Mutating an antibody Fv against a Rathayibacter PqqD family protein

A phenylalanine set between two prolines marks one loop of the site studied here, which also takes in helices and strands of a PqqD family protein from an unclassified Rathayibacter. Nothing was tested at the bench: all structures and effects on binding were computed.

Target sequence: MTTVDPGALDHAVWARSDQLAFVEDDTEAVLLDLLSPFPVPLVLKGTAHAIWRRLEHPSTTVEILAGLADEYGVPREVLEEDVLSFLLQLSTADVVHRLPSR

Starting Fv: VH: EVQLVQSGAEVKKPGASVKVSCKASGYTFTDYLMSWVRQAPGQRLEWMGYIYPGNGNTKYNEKFTGRVTITRDTSASTAYMELSSLRSEDTAVYYCARNREEGRLRPTIILAYWGQGTLVTVSS VL: DIQMTQSPSSLSASVGDRVTITCRASQDINYALNWYQQKPGKAPKLLLYYFFLRQSGVPSRFSGSGSGTDYTLTISSLQPEDFATYFCQQSKSLPTTFGGGTKVEIK

Modelled complex:
């Protein structure tokens, strides 16, 4: 059982940083951040790529999970931990930002 | 299986130096940050610094600047921490700890795998 | 540096009890809060990262909550093997810093 504070993250709005270099096709995205201590291209495939694609426009956690759950035909609970972990990882690396609440 | 095996306990006199080794196995040594953390008896954990073994870059806690040097030998998959000008208050267990996630983007220090610890006793 | 304050410093509880440990940061750490378990004579073990995510192999009775400066570790039904010291770590900024720990004793 994973306990999450729903009010803290469900309505958080996530957006891509506009200062990151990337290229993308239908199956993968390749990101490069030269600020990394060991800069290598980050290749996003599968679910990681699907999450990245849903950030083309600013999106809430609920919207991202709902879209992925529909796309993969699974309950959102199956995806929740992986999606949140990935978003938080990218946010602490300044690849993705949480936008201020209105 | 990720394993971090540290060198054995050391007894040192004030003013000496100590070098602790940490041999890694079960993963690609150059892909993950390796931190050094110490714990004096009855005290909280204290982060000393890290090395990124892929390029040798280090970052140190300012508390230890000038006394700590972290290095690695990539051919031996081994990290080292050397602490100089030892004082009695440096008596502690010293741990190496590998970051949970690869050093892909800016590192967040999350210490998922730990060595067994090395007791360093500094006494006259 | 960001100071981490844990409470309580120790507690005694019975098997099956719900245990709550709190950690407060001196400034906002934006969910960059990890929890560790340490048994006497052993290295620490990562329990939770990003305040609520469980490391592989960690039982579901361990859960985390919080935001901003205030974070909580909960053990929903204390087991005999949970006798240990627990401490938090902020990973928002360097130097990463740890709480003073909470010793959990089972009666």
């Amino acid at each position: 059982m994973t306990t999450v504070d729903p009010g803290a993250l469900d309505h958080a709005v996530w957006a891509r940083s506009d200062q990151l270099a990337f290229v993308e096709d239908d199956t993968e995205a390749v990101l490069l951040d030269l600020l990394s201590p060991f800069p290598v291209p980050l290749v996003l495939k599968g679910t990681a790529h699907a999450i990245w694609r849903r950030l083309e426009h600013p999106s809430t956690t609920v919207e991202i999970l709902a879209g992925l759950a529909d796309e993969y035909g699974v309950p959102r609970e199956v995806l929740e931990e992986d999606v949140l972990s990935f978003l938080l990882q990218l946010s602490t690396a300044d690849v993705v930002h949480r936008l201020p609440s209105r | 299986e990720v394993q971090l095996v540290q060198s054995g306990a050391e007894v040192k006199k004030p003013g000496a130096s100590v070098k602790v080794s940490c041999k890694a196995s079960g993963y690609t040594f150059t892909d993950y940050l390796m931190s050094w953390v110490r714990q004096a008896p009855g005290q909280r954990l204290e982060w000393m610094g890290y090395i990124y073994p892929g390029n040798g870059n280090t970052k140190y806690n300012e508390k230890f600047t000038g006394r700590v040097t972290i290095t690695r030998d990539t051919s031996a998959s081994t990290a080292y921490m050397e602490l100089s000008s030892l004082r009695s208050e440096d008596t502690a267990v010293y741990y190496c700890a590998r970051n949970r996630e690869e050093g892909r983007l800016r590192p967040t220090i999350i210490l998922a795998y730990w060595g067994q610890g090395t007791l360093v006793t500094v006494s006259s | 540096d960001i100071q981490m304050t844990q409470s309580p410093s120790s507690l005694s509880a019975s098997v099956g009890d719900r245990v709550t440990i709190t950690c407060r940061a001196s400034q906002d750490i934006n969910y960059a809060l990890n929890w560790y378990q340490q048994k006497p004579g052993k290295a620490p073990k990562l329990l939770l990262y990003y305040f609520f995510l469980r490391q592989s192999g960690v039982p579901s009775r361990f859960s985390g909550s919080g935001s901003g400066t205030d974070y909580t570790l909960t053990i929903s039904s204390l087991q005999p093997e949970d006798f240990a010291t627990y401490f938090c770590q902020q990973s928002k900024s360097l130097p990463t810093t740890f709480g003073g720990g909470t010793k959990v004793e089972i009666k």

Residues are numbered sequentially along each chain. Each variant was made from, and compared with, the best design up to that point, called the baseline. The starting Fv could not be placed reliably on the target, so its residues had no assignable contacts.

The first variant, light-chain F52W, enlarged an aromatic side chain in CDR-L2. It was a poorer predicted binder. Its placement remained uncertain, leaving no contacts to explain why.

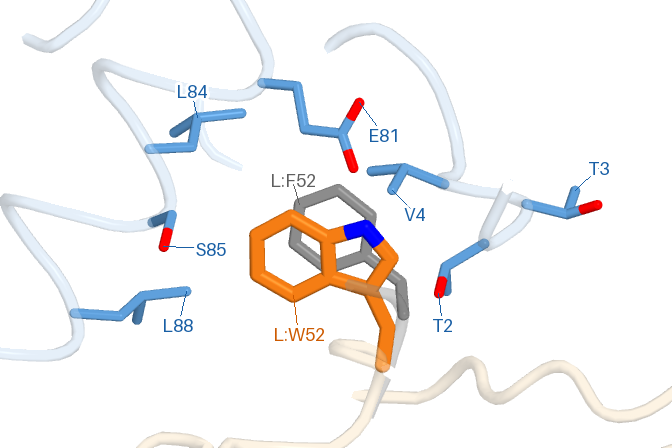
Light-chain F52W near target E81, L84, S85 and L88, with the old side chain in gray, the new one in orange and target residues in blue. Only one of the repeated predictions is pictured each time, with dashes for its possible hydrogen bonds; a bond that most other predictions lack is treated as absent in the text.

Light-chain Y31W+Y49G enlarged a CDR-L1 ring and removed a framework one, neither with known partners. Predicted affinity was lower. The complex was still unresolved, and the two effects could not be separated.

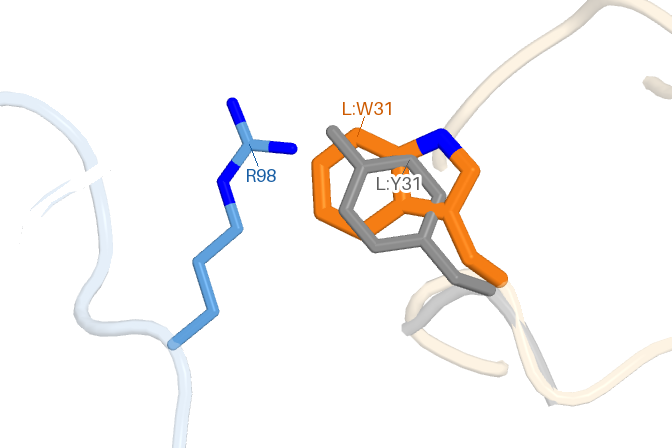
Light-chain Y31W near target R98, with the old binder laid onto the new pose.

Heavy-chain G103S, in CDR-H3, was paired with light-chain L53E, which put a negative charge in CDR-L2. Predicted binding was reduced, again without a trustworthy interface to interpret.

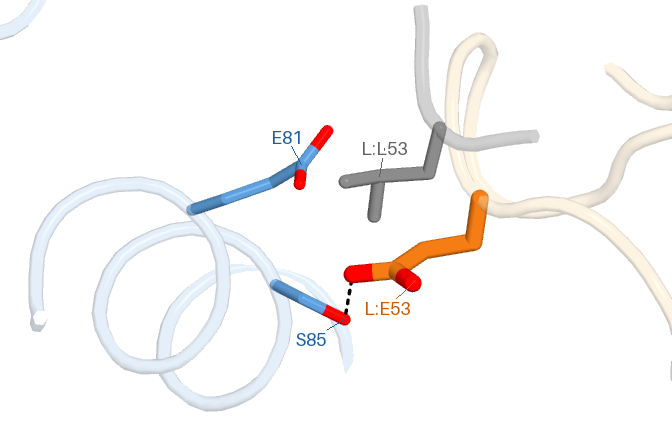
Light-chain L53E near target E81 and S85.

Light-chain N30I+F52Y made a CDR-L1 position hydrophobic and added a hydroxyl to the CDR-L2 ring. The pair was expected to hurt binding, and no dependable pose emerged.

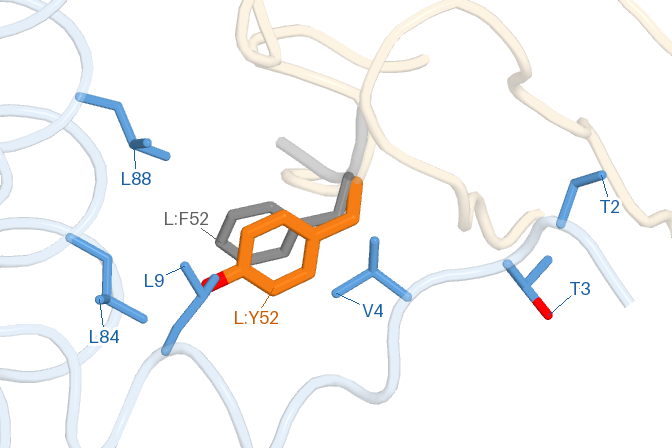
Light-chain F52Y near target V4, L9, L84 and L88.

Light-chain Y31N exchanged the CDR-L1 tyrosine for a small amide. The result was a predicted loss. Removing aromatic surface may have been costly, but the pose was too doubtful to show it.

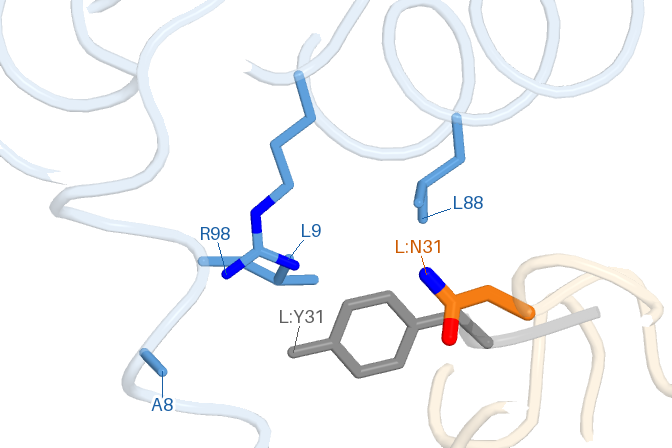
Light-chain Y31N near target A8, L9, L88 and R98.

Heavy-chain N57I replaced a polar CDR-H2 residue, also without known partners, with a branched hydrocarbon. Predicted binding was improved, and this variant became the baseline. The complex now had a credible pose, with the isoleucine against target F38. A nonpolar side chain probably suited that ring better than an amide, which is costly to strip of water.

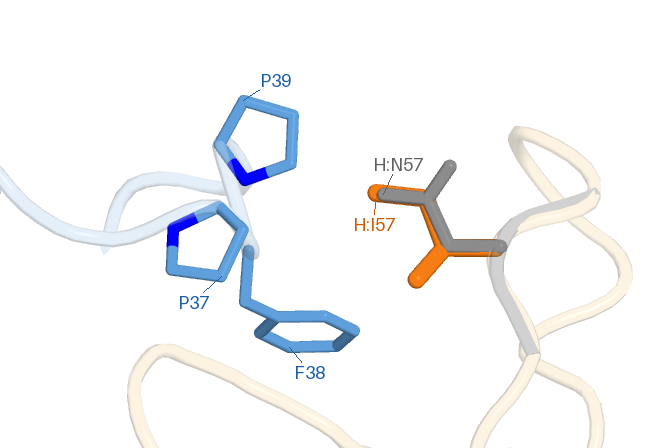
Heavy-chain N57I beside target P37, F38 and P39, with the old binder laid onto the new pose.

Heavy-chain Y52I+R104M altered a tyrosine that rested on target F38 and V40 and an arginine that grazed F38, V40 and P41. Predicted affinity was lower. The pose became uncertain again, perhaps through loss of the ring, the charge or both.

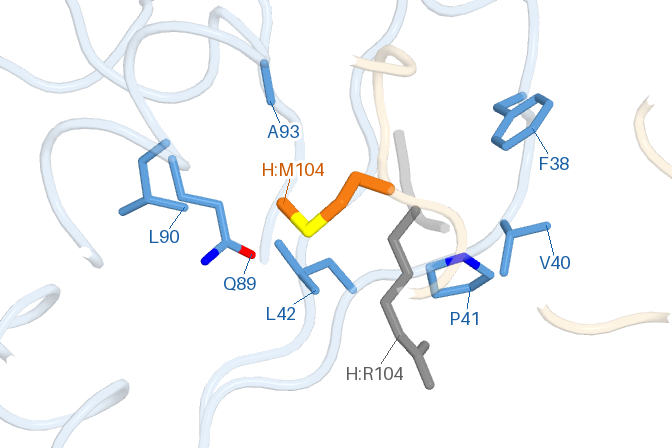
Heavy-chain R104M near target F38, V40, P41 and L42.

The next variant combined heavy-chain L105I with light-chain L53R. The CDR-H3 leucine had touched target L32, D33 and L42, and the CDR-L2 leucine had lain against target E81 and S85. This was a far better predicted binder and became the baseline. Heavy-chain I105 sat among target L20, D33, P41, L42 and V95, with a backbone-to-backbone hydrogen bond to V40. Light-chain R53 formed a salt bridge with target D82 and hydrogen bonds to S85 and the E81 backbone. Light-chain A32, F51 and F52 also gained contacts with target T92, L88 and E81, respectively. Better nonpolar fit and charge complementarity could both have contributed. The acidic patch would also account for the earlier result with light-chain L53E.

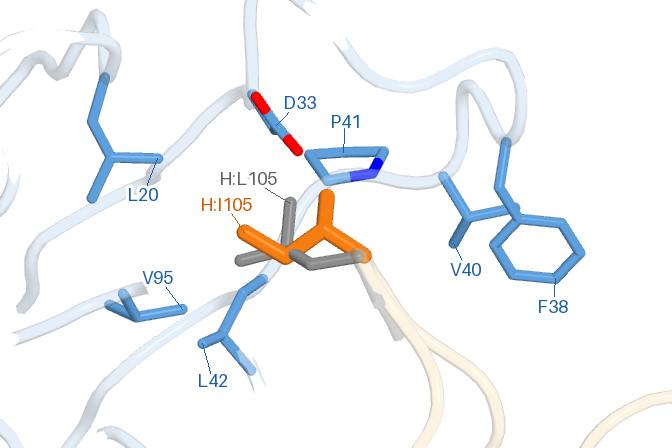
Heavy-chain L105I among target L20, D33, V40, P41, L42 and V95.

Heavy-chain R104P replaced an arginine that now leaned on target L42. The predicted loss was large. Proline scarcely reached L42, heavy-chain Y52 left target F38 and V40, and heavy-chain I105 left target D33. New light-chain contacts with target V4, P6 and R98 did not compensate. Proline's constrained backbone may have distorted CDR-H3 and shifted the Fv.

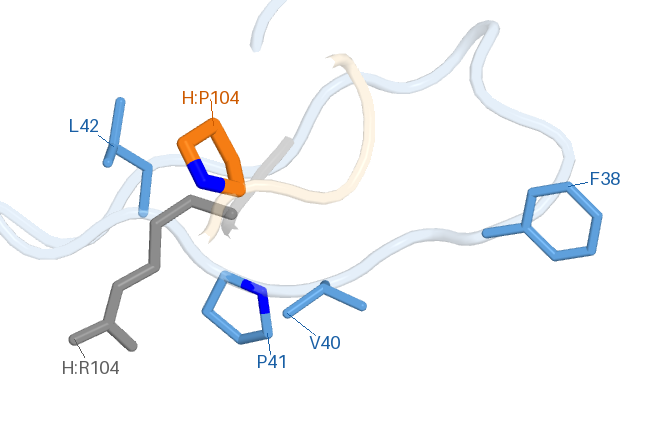
Heavy-chain R104P near target V40, P41 and L42.

In heavy-chain N55L+T108G, the asparagine had only brushed target P39 and V40, while the threonine had hydrogen-bonded to target T92. Predicted binding was sharply reduced. The leucine stayed marginal and the glycine hardly met T92. Heavy-chain I105 also lost target P41, and light-chain Y50 lost target T92. Removing the side chain at heavy-chain 108 was the likelier cause, though it was not isolated.

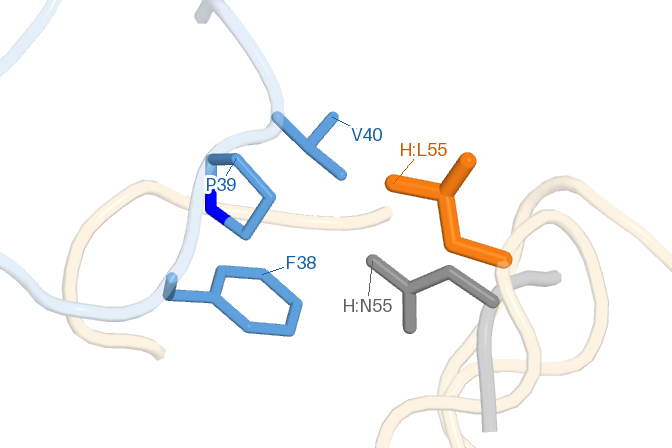
Heavy-chain N55L near target F38, P39 and V40.

Heavy-chain Y52Q+G103K changed the tyrosine covering target F38 and V40 and a glycine at the edge of the same pair. Predicted affinity fell. The lysine reached V40 and light-chain F51 gained target P6, but the glutamine only skimmed V40. Heavy-chain I105 lost its backbone bond to V40 and its contacts with target P41 and V95. Losing the ring or crowding CDR-H3 may have loosened the hold on this loop.

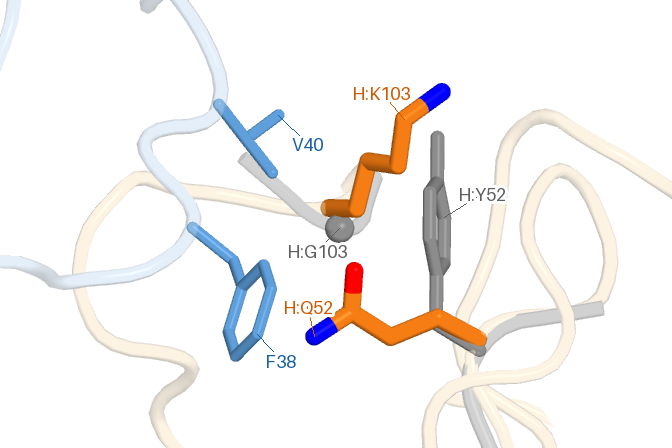
Heavy-chain Y52Q+G103K beside target F38 and V40.

Heavy-chain G103S returned, this time with light-chain Y31F. The glycine had fringed target F38 and V40, and the tyrosine had contacted target L9 and L88. Predicted binding was essentially unchanged, and the baseline was kept. The serine made only slight contact with V40, while the phenylalanine retained both leucines and added target R98. The tyrosine hydroxyl therefore seemed dispensable.

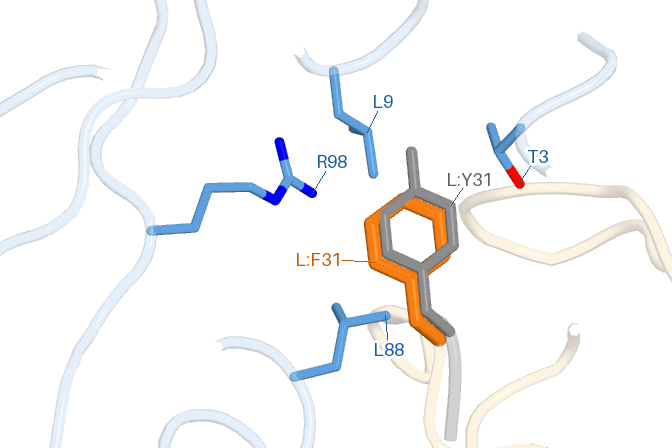
Light-chain Y31F near target L9, L88 and R98.

Heavy-chain E101Q with light-chain F51L neutralized a glutamate touching target Q89 and shrank a side chain resting on target L88. This was a much poorer predicted binder. It could no longer be positioned reliably, and either the lost charge or the lost ring could have been responsible.

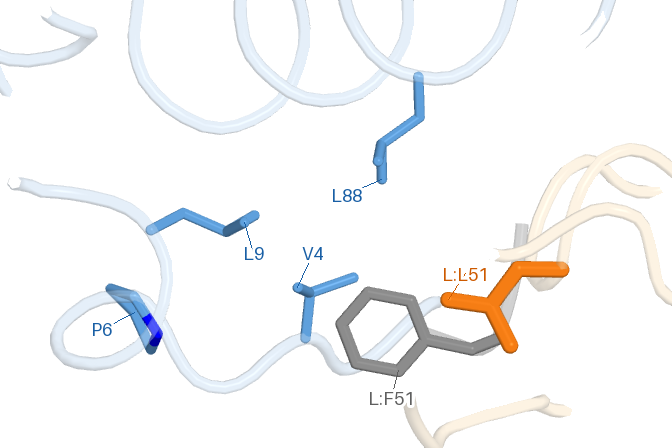
Light-chain F51L near target V4, P6, L9 and L88.

Heavy-chain R106K+T108I changed two CDR-H3 residues. The arginine had formed a salt bridge with target D33, touched A93 and D94, and hydrogen-bonded to the D94 backbone; the threonine had hydrogen-bonded to target T92. The outcome was a predicted gain, and both mutations were carried forward. The lysine kept A93, made its salt bridge with D94 instead and bonded to the T92 backbone, while the isoleucine lay against T92 and A93. Heavy-chain I105 gained target L31 and light-chain R53 added a salt bridge with target E81, although light-chain A32 and Y50 lost T92. Nonpolar packing may have replaced the threonine's hydrogen bond in a way glycine could not, but neither mutation could be credited alone.

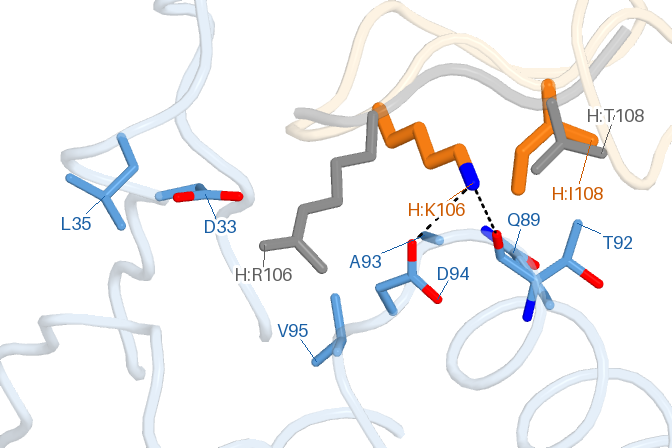
Heavy-chain R106K+T108I near target D33, T92, A93 and D94.

Light-chain Y50L+F51V made two rings aliphatic: the tyrosine had met target L88 and Q89, and the phenylalanine L88. Predicted affinity was far lower. No reliable pose remained, plausibly because the smaller side chains covered the helix poorly.

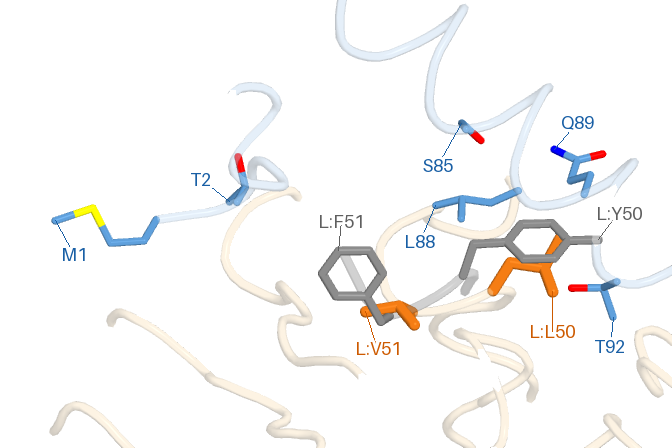
Light-chain Y50L+F51V near target S85, L88, Q89 and T92.

Heavy-chain R104M was next paired with light-chain F52L. The arginine had contacted target L42, and the phenylalanine had spanned target E81, L84, S85 and L88. The combination was expected to hurt binding severely, and its placement was uncertain. Together with the earlier tryptophan and tyrosine variants, this suggested a close fit for phenylalanine at light-chain 52, although the methionine may have contributed.

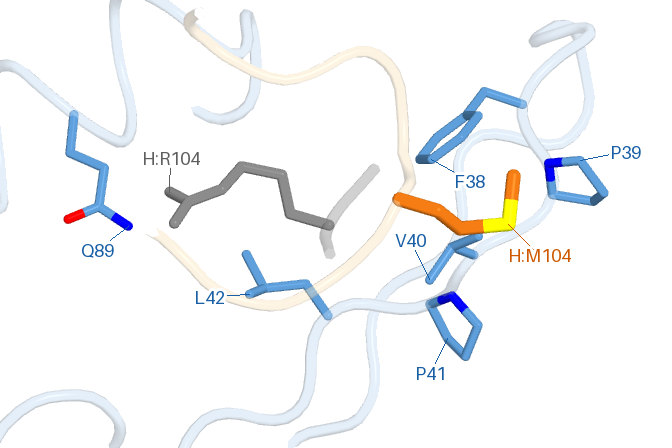
Heavy-chain R104M near target V40, P41 and L42, with the variant laid onto the earlier design's pose.

Heavy-chain I108W with light-chain F51S enlarged the residue against target T92 and A93 and removed the ring against target L88. A large predicted loss followed, and the pose became unreliable. Tryptophan may have been too bulky, or serine too small and polar to cover the leucine.

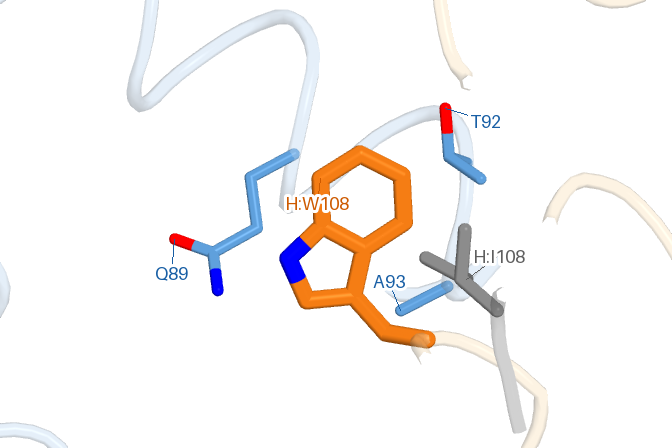
Heavy-chain I108W near target Q89, T92 and A93.

The best design overall carried heavy-chain N57I+L105I+R106K+T108I and light-chain L53R. It was a far better predicted binder than the starting Fv, with a confidently modelled interface.

Final Fv: VH: EVQLVQSGAEVKKPGASVKVSCKASGYTFTDYLMSWVRQAPGQRLEWMGYIYPGNGITKYNEKFTGRVTITRDTSASTAYMELSSLRSEDTAVYYCARNREEGRIKPIIILAYWGQGTLVTVSS VL: DIQMTQSPSSLSASVGDRVTITCRASQDINYALNWYQQKPGKAPKLLLYYFFRRQSGVPSRFSGSGSGTDYTLTISSLQPEDFATYFCQQSKSLPTTFGGGTKVEIK

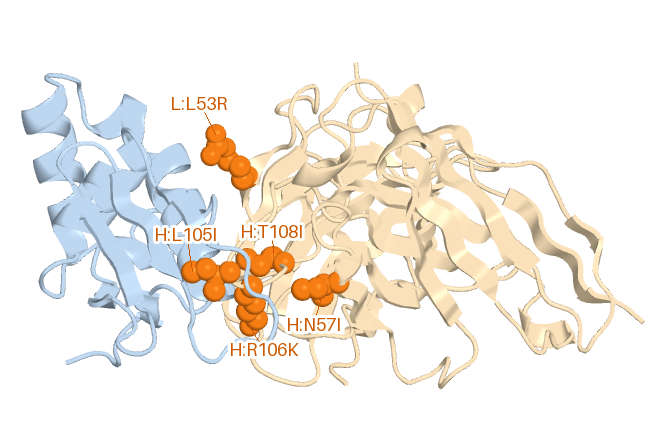
The final complex, with the target in pale blue, the binder in pale orange and side chains that differ from the start as orange spheres.

On the target's proline-rich loop, the predictions favored nonpolar cover: heavy-chain L33, Y52 and P107 around F38, and heavy-chain I57, which finally rested on P39. Heavy-chain I105 supplied a branched hydrophobic side chain among target L20, L31, L32, L42 and V95, and a backbone bond to V40. Beside it, arginine was preferred at heavy-chain 104, against target L42.

Along the target helix, the predictions favored aromatic residues around L88, at light-chain 31, 50, 51 and 52, and a mid-sized hydrophobic residue at heavy-chain 108 against T92 and A93. Positive charges suited both ends, with light-chain R53 at target E81 and D82 and heavy-chain K106 at target D94. Light-chain N30 added hydrogen bonds to target S91 and R98.

The changes to avoid, on these predictions, were proline at heavy-chain 104, glycine or tryptophan at heavy-chain 108, an acid at light-chain 53, larger rings at light-chain 31 or 52, and non-aromatic replacements for the rings facing target F38 and L88. Most of these were tried only in pairs, so the evidence for each individually was tentative.